Nanobody variants against a bacterial HEPN domain-containing protein

The target is a bacterial HEPN domain-containing protein: MNKNDLESLSAIRFNEAKCLLDNGFYHGAYYLCGYSVECALKACIAKTFQQHEFPNKKIVMDSYTHDLSQLLKIANLHQTLQNDLRSDSSLEINWTVVKDWSEQFRYENNISQAMAEQLRDAVGDQNSGVLKWVKAHW

The starting nanobody, numbered sequentially rather than by an antibody scheme: ELQLVESGGGLVQAGGSLTVSCAASGFTFSSSNLHWSRQAPGKERELVATILRGDLPKYADTVKGRFTISRDNAKNTLYLQMNSLKPEDTAMYYCARALRGSDSDLYWGQGTQVTVSG

In silico complex, binder last:
């Protein structure tokens, strides 16, 4: 799956998450909402492959994760995010909500409406949302 | 009318515990997202903990397992219980809430100083 496919998939998954949330399917909404950020981060990683003709095996294997913080590191965006968090308290709050998404959905057998709504807001806020931030780097 | 007033700061020995409080008024407390941040001398403000509507706590990695955020809706009071304190926890601690129902526009209290010696 190339960078453009991942960018498109990110948008599709976020729109599907909003639809599921509106219809009371909170576990699915929660999963797809965080997956939209995962796809966006993988698009950032795919950008680095285009800058490097031969990605090494470690980078490819490390990219097979749902851990958003690890994907940030693989995309070389960790320090950039840390700098921006220091100057944007709302982004910092939103990232704190989003960063443990994969752990949350894997070990929670019941995702509440509040959990799904909070993730949707943290991912999708037009001013300080995590998805907006990631898109500024893909 | 919106007010956030922090209290309970002080001097504590490393390894000790302290609870800081934030008394709130002028908004619907029980349905708000509420946050603790801190600022050490010469450093930028950093998020410590958040409690989302539905009582969903989230923590910065540096305090996870040591700090507990909670709220008492009957008293309109936000709490931060800090255990196993370290000198690097020394900071001014601020509570905050969103002005418009999202976290894109925050209102901050005046802060309470926590100093961890040793």
């Amino acid at each position: 799956m190339n960078k453009n496919d991942l960018e498109s998939l990110s948008a599709i998954r976020f729109n599907e998450a909003k639809c599921l949330l509106d219809n009371g399917f909170y576990h699915g909404a929660y999963y797809l909402c965080g997956y939209s950020v995962e796809c966006a981060l993988k698009a950032c990683i795919a950008k680095t492959f285009q800058q490097h003709e031969f990605p090494n095996k470690k980078i490819v294997m490390d990219s097979y994760t749902h851990d958003l913080s690890q994907l940030l590191k693989i995309a070389n965006l960790h320090q950039t995010l840390q700098n921006d968090l220091r100057s944007d308290s709302s982004l910092e709050i939103n990232w704190t909500v989003v960063k443990d998404w994969s752990e949350q959905f894997r070990y929670e057998n019941n995702i509440s409406q509040a959990m799904a709504e909070q993730l949707r807001d943290a991912v999708g806020d037009q001013n300080s949302g995590v998805l907006k931030w990631v898109k500024a780097h893909w | 009318e919106l007010q956030l007033v922090e209290s309970g700061g002080g001097l504590v020995q490393a390894g000790g515990s302290l609870t800081v409080s934030c008394a709130a008024s002028g908004f619907t407390f029980s349905s708000s997202n509420l946050h603790w941040s801190r600022q050490a001398p010469g450093k930028e403000r950093e998020l410590v903990a958040t409690i989302l509507r539905g009582d969903l706590p989230k923590y910065a990695d540096t305090v996870k397992g040591r700090f507990t955020i909670s709220r008492d809706n009957a008293k309109n009071t936000l709490y931060l219980q800090m255990n196993s304190l370290k000198p690097e926890d020394t900071a001014m601690y601020y509570c905050a809430r969103a002005l418009r129902g999202s976290d894109s526009d925050l209102y901050w209290g005046q802060g309470t100083q926590v100093t961890v010696s040793g």

Nothing here is measured in a lab: every structure and every effect is a computed prediction.

The first step makes L52Q and R53N in the binder's CDR2. L52 rests on target V97 and Q118, and R53 forms salt bridges with target E117 and D121. Due to these mutations, the predicted interaction is severely undermined. No reliable pose emerges, though losing a hydrophobic contact and a charge together is a plausible cause.

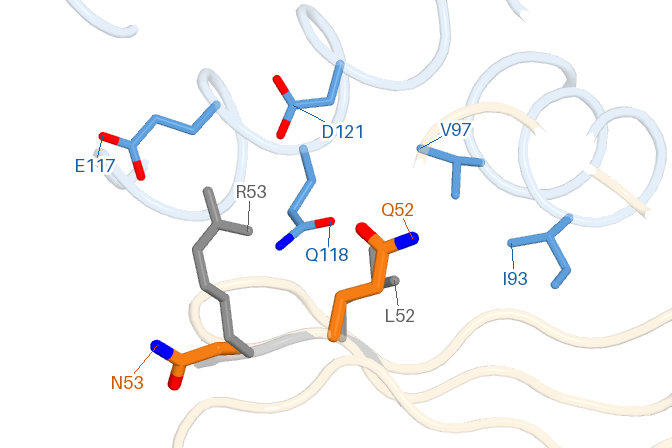
L52Q and R53N overlaid on the earlier pose near target V97, E117, Q118 and D121, with old side chains gray, new ones orange and target residues blue. Here and below, any dashes link polar atoms that lie close in one sampled model; the discussion ignores those that don't recur across predictions.

The start remains the working design. Step 2 pairs H35W in CDR1 with K58S in CDR2, replacing residues that touch target I93 and V97, respectively. The variant is predicted to bind far more weakly. Its placement is uncertain; tryptophan may crowd the target helix, or serine may fall short of it.

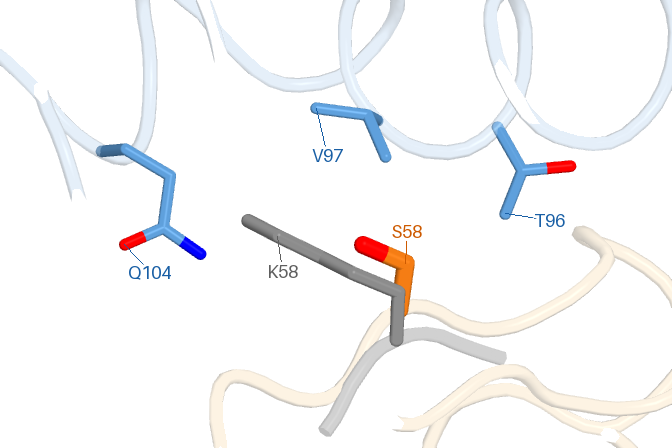
K58S with target T96, V97 and Q104.

Step 3 makes S104D in CDR3, where the serine has no lasting target contact. Under this mutation, the interface is expected to become far weaker. There is no dependable pose, but the added negative charge may be repelled by nearby target D125.

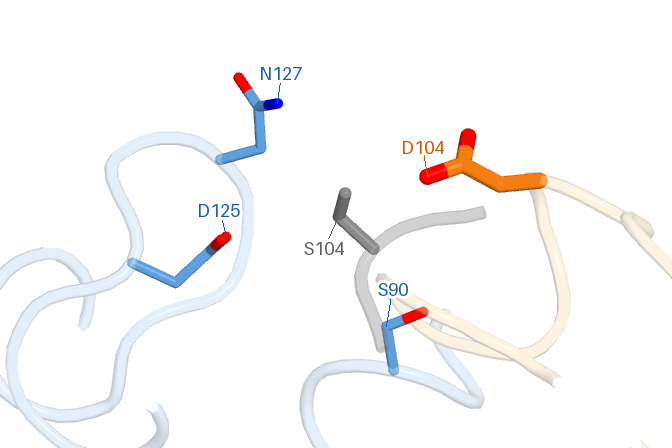
S104D overlaid on the earlier pose near target S90, D125 and N127.

Step 4 combines N33I in CDR1 with L56E in CDR2. N33 grazes target Q118, and L56 lies against target A114 and M115. Due to the pair, the modelled interaction is badly undermined. The geometry is unresolved, though a carboxylate would probably suit that nonpolar patch poorly.

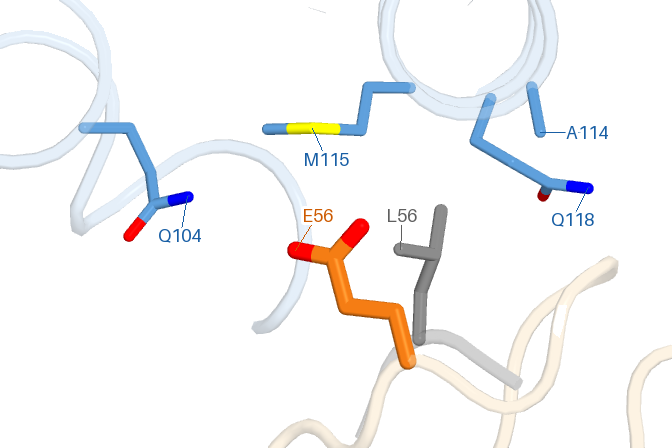
L56E overlaid on the earlier pose near target A114 and M115.

Step 5 makes T50P and L56V in CDR2, changing a threonine that brushes target I93 and the leucine on target A114 and M115. Predicted binding is far weaker than the working design's. No clear pose results; proline may distort the strand, and valine may lack reach.

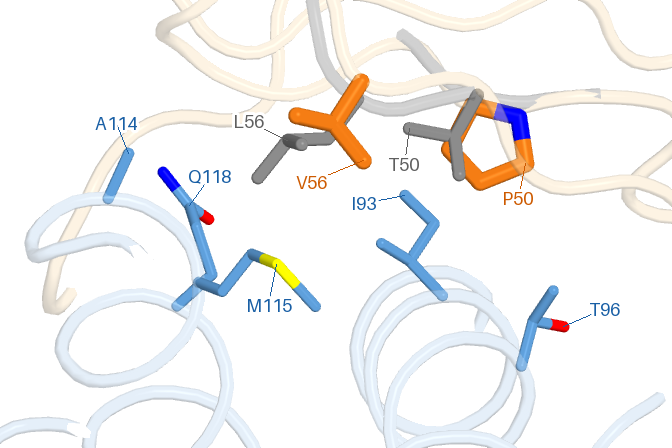
T50P and L56V overlaid on the earlier pose near target I93, A114 and M115.

Step 6 joins N33L to the CDR2 mutation G54M. The old residues only skim target Q118 and A114, respectively. Under these mutations, the computed interface becomes much weaker. The new contacts cannot be trusted, but either site may have little tolerance for a hydrophobic side chain.

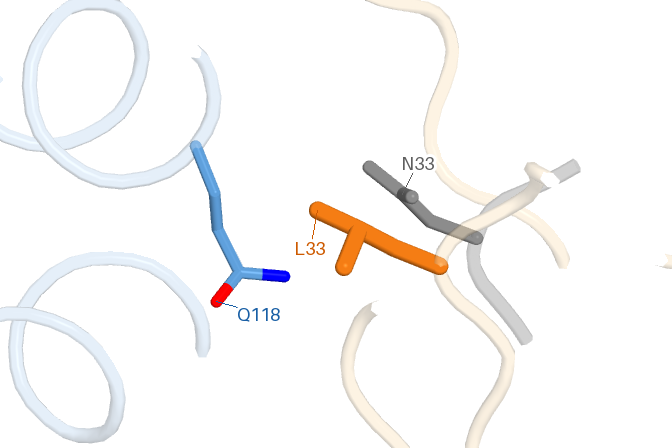
N33L with target Q118.

Step 7 makes N33Q, beside target Q118, and R53Y, at the arginine paired with target E117 and D121. Due to these changes, the predicted interaction is greatly undermined. The pose is uncertain, and the loss of the salt bridges is only one possible reason.

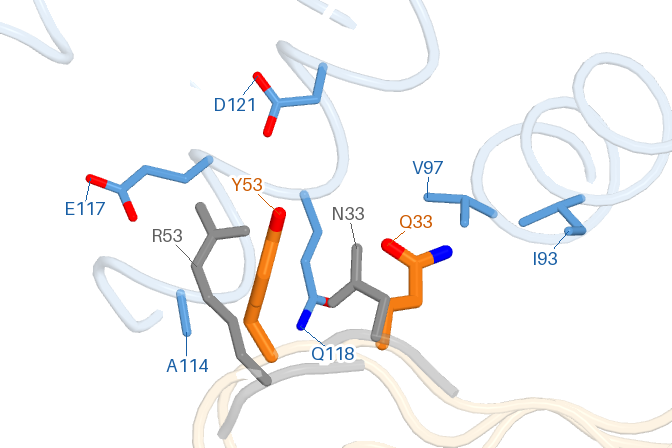
R53Y and N33Q with target E117, Q118 and D121.

Step 8 makes K58T alone, at the lysine lying on target V97. This variant is predicted to bind far more weakly than the working design. It has no settled pose; a short, branched side chain probably cannot span the gap to the helix.

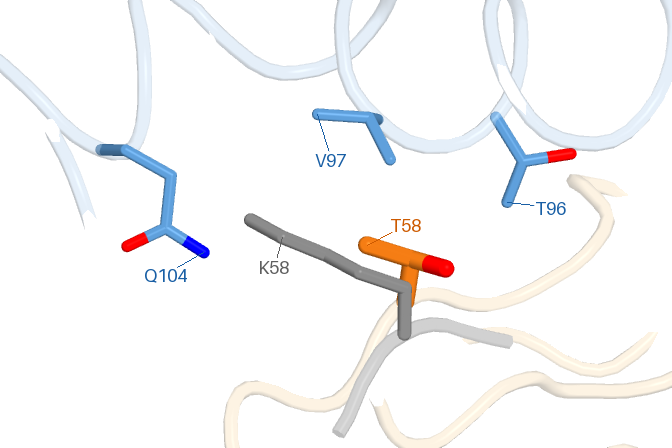
K58T with target T96, V97 and Q104.

Step 9 makes D103Y and S104N in CDR3, where neither old residue holds a steady contact. Under the pair, the modelled interface stays about as strong, and the working design is unchanged. Y103 rests on target D88 and N104 brushes target S90, apparently adding little. The tolerance of asparagine suggests that charge is the trouble with S104D.

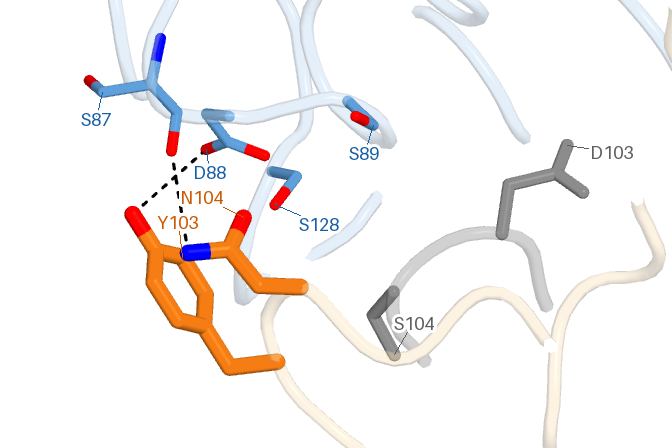
D103Y and S104N near target D88 and S89, with the old binder overlaid on the new pose.

Step 10 makes N33T and D103L, at one residue grazing target Q118 and another with no regular partner. Due to these mutations, the predicted interaction is sharply undermined. Without a credible pose, contacts do not explain the loss.

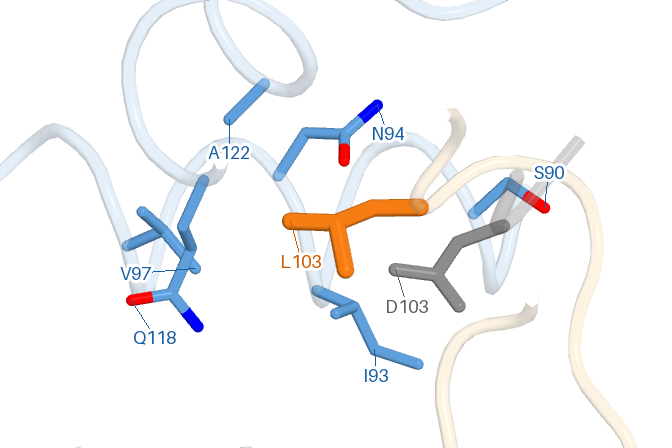
D103L with target S90, I93 and N94.

Step 11 combines G54Q, at the glycine skimming target A114, with S104D, at the largely unengaged serine. The variant is expected to bind far more weakly. Its pose is unreliable, and since S104D alone has a similar effect, little can be inferred about G54Q.

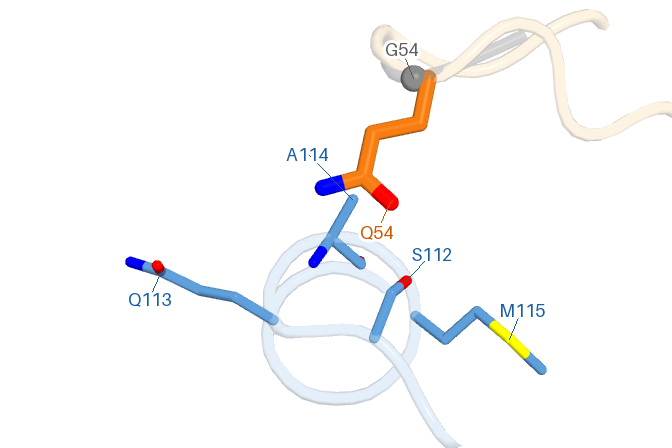
G54Q overlaid on the earlier pose near target Q113 and A114.

Step 12 makes K58Y and D103T. K58 touches target V97, while D103 has no stable contact. Under these mutations, the predicted interface becomes far stronger, and the variant becomes the working design. Y58 covers target T96 and V97, and T103 hydrogen bonds to target S90 through backbone and side chain. The pose shifts: binder Y59 gains a backbone hydrogen bond with target K99, against which binder D61 now packs. Binder K64 moves from that lysine's like charge to pair with target E103, while binder R53 loses target E117. Broader packing and a CDR3 anchor may both contribute.

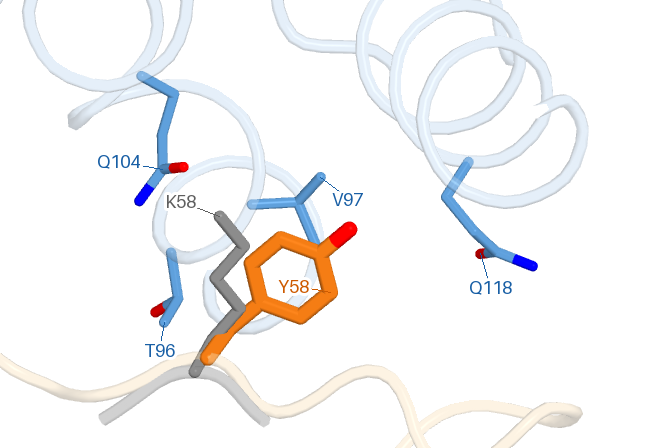
K58Y with target T96, V97 and Q118.

Step 13 makes Y58V, replacing the ring on target T96 and V97. Due to this mutation, the modelled interaction is heavily undermined. Valine keeps only T96, and binder contacts with target A114 and K99 are lost. The ring's reach probably helps seat the surrounding interface, in line with the earlier results for short residues here.

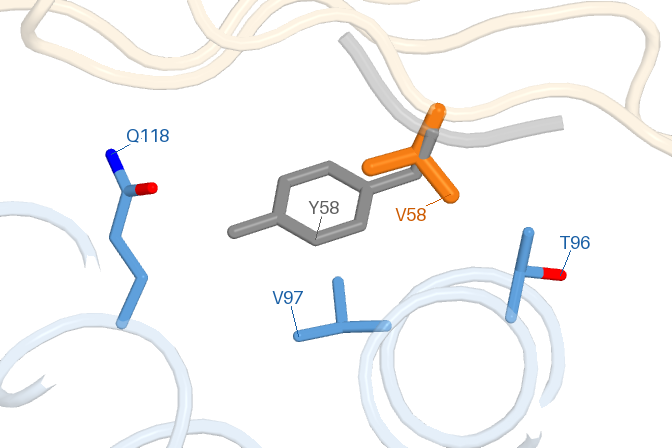
Y58V with target T96, V97 and Q118.

Step 14 makes L52Y and L56V. In the working design both leucines touch target Q118, and L56 also covers target A114 and M115. The variant is predicted to bind far more weakly. Y52 still meets Q118, but V56 retains only M115. Reduced coverage is a likely cause, though the tyrosine may share the blame.

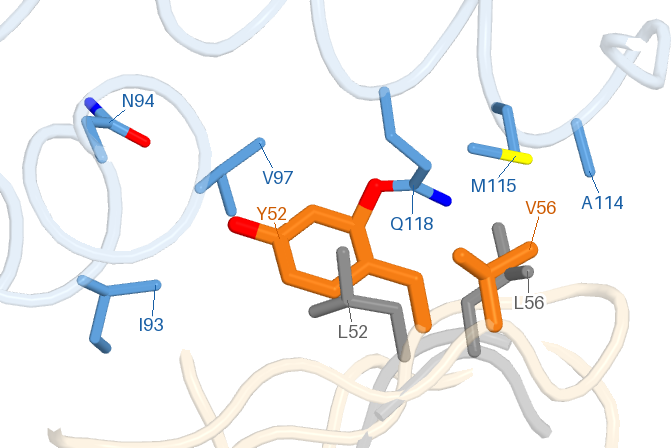
L52Y and L56V with target A114, M115 and Q118.

Step 15 makes T103P, at the threonine hydrogen bonded to target S90. Under this mutation, the interface is expected to become stronger, and P103 joins the working design. Only a backbone hydrogen bond to S90 remains at this position, so contacts do not explain the gain. Proline may stiffen CDR3 in a suitable shape.

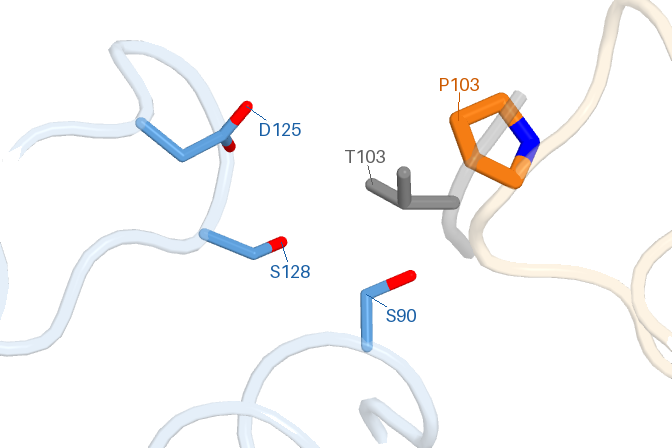
T103P with target S90, D125 and S128.

Step 16 makes L56V and Y58K, changing the leucine on target A114 and M115 and the tyrosine on target T96 and V97. Due to the pair, the predicted interaction is severely undermined. V56 holds only M115 and K58 only V97. Thinner packing on both helices seems to outweigh gains elsewhere, including a hydrogen bond from binder S104 to target D125.

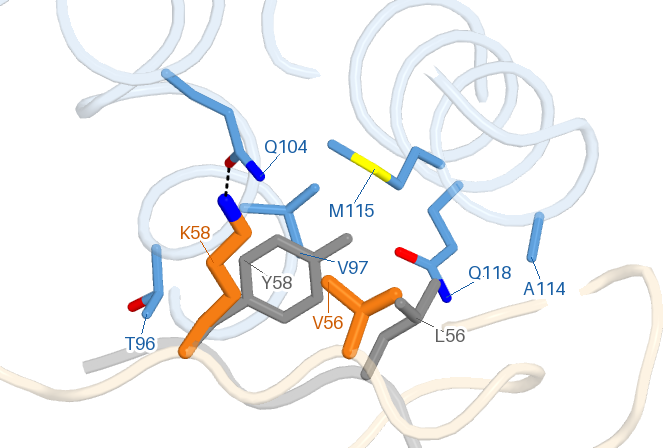
Y58K and L56V with target T96, V97, A114 and M115.

Step 17 makes L56Y alone, at the same leucine on target A114 and M115. The variant is predicted to bind more weakly than the working design. Y56 keeps M115 and hydrogen bonds to target Q104 but leaves A114, and binder D61 stops packing against target K99. The new polar contact apparently does not repay the loss of leucine's fit.

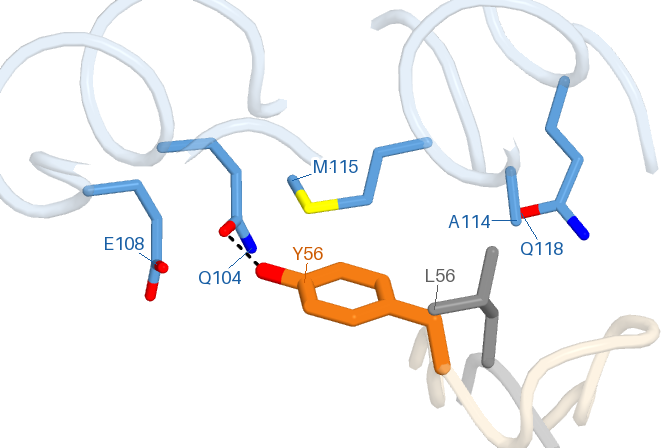
L56Y with target Q104, A114 and M115.

The best design overall carries K58Y and D103P and is predicted to bind far better than the start: ELQLVESGGGLVQAGGSLTVSCAASGFTFSSSNLHWSRQAPGKERELVATILRGDLPYYADTVKGRFTISRDNAKNTLYLQMNSLKPEDTAMYYCARALRGSPSDLYWGQGTQVTVSG

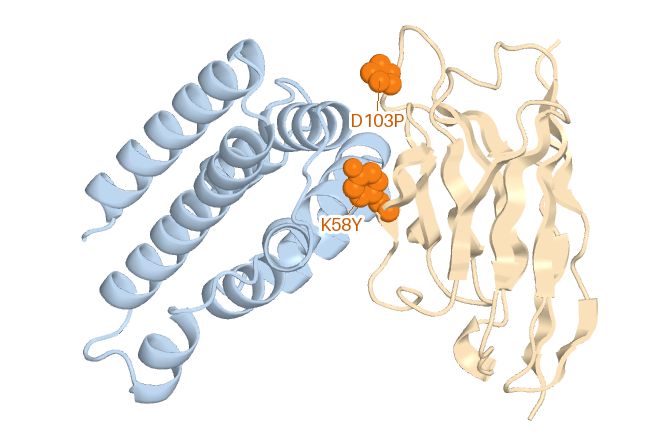
The final complex, with the target pale blue, the binder pale orange and the side chains changed by K58Y and D103P as orange spheres.

The predictions favor broad packing on two helical patches of the target. Binder position 58 does best with tyrosine across target T96 and V97, and position 56 with leucine across target A114 and M115. In CDR3 they favor proline at 103 and an uncharged residue at 104; P103 and S104 both make backbone hydrogen bonds with target S90.

The rest of the modelled interface draws heavily on untested positions. Binder H35 and L47 lie on target I93, and the framework residues R45, D61 and K64 form salt bridges with target E92, K99, and D100 plus E103, respectively.

The predictions disfavor short side chains at binder position 58, tyrosine at 56 and aspartate at 104. Valine or glutamate at 56 and changes at 33, 35, 50 and 52 to 54 also fare poorly, but these appear only in paired mutations, so their individual costs remain uncertain.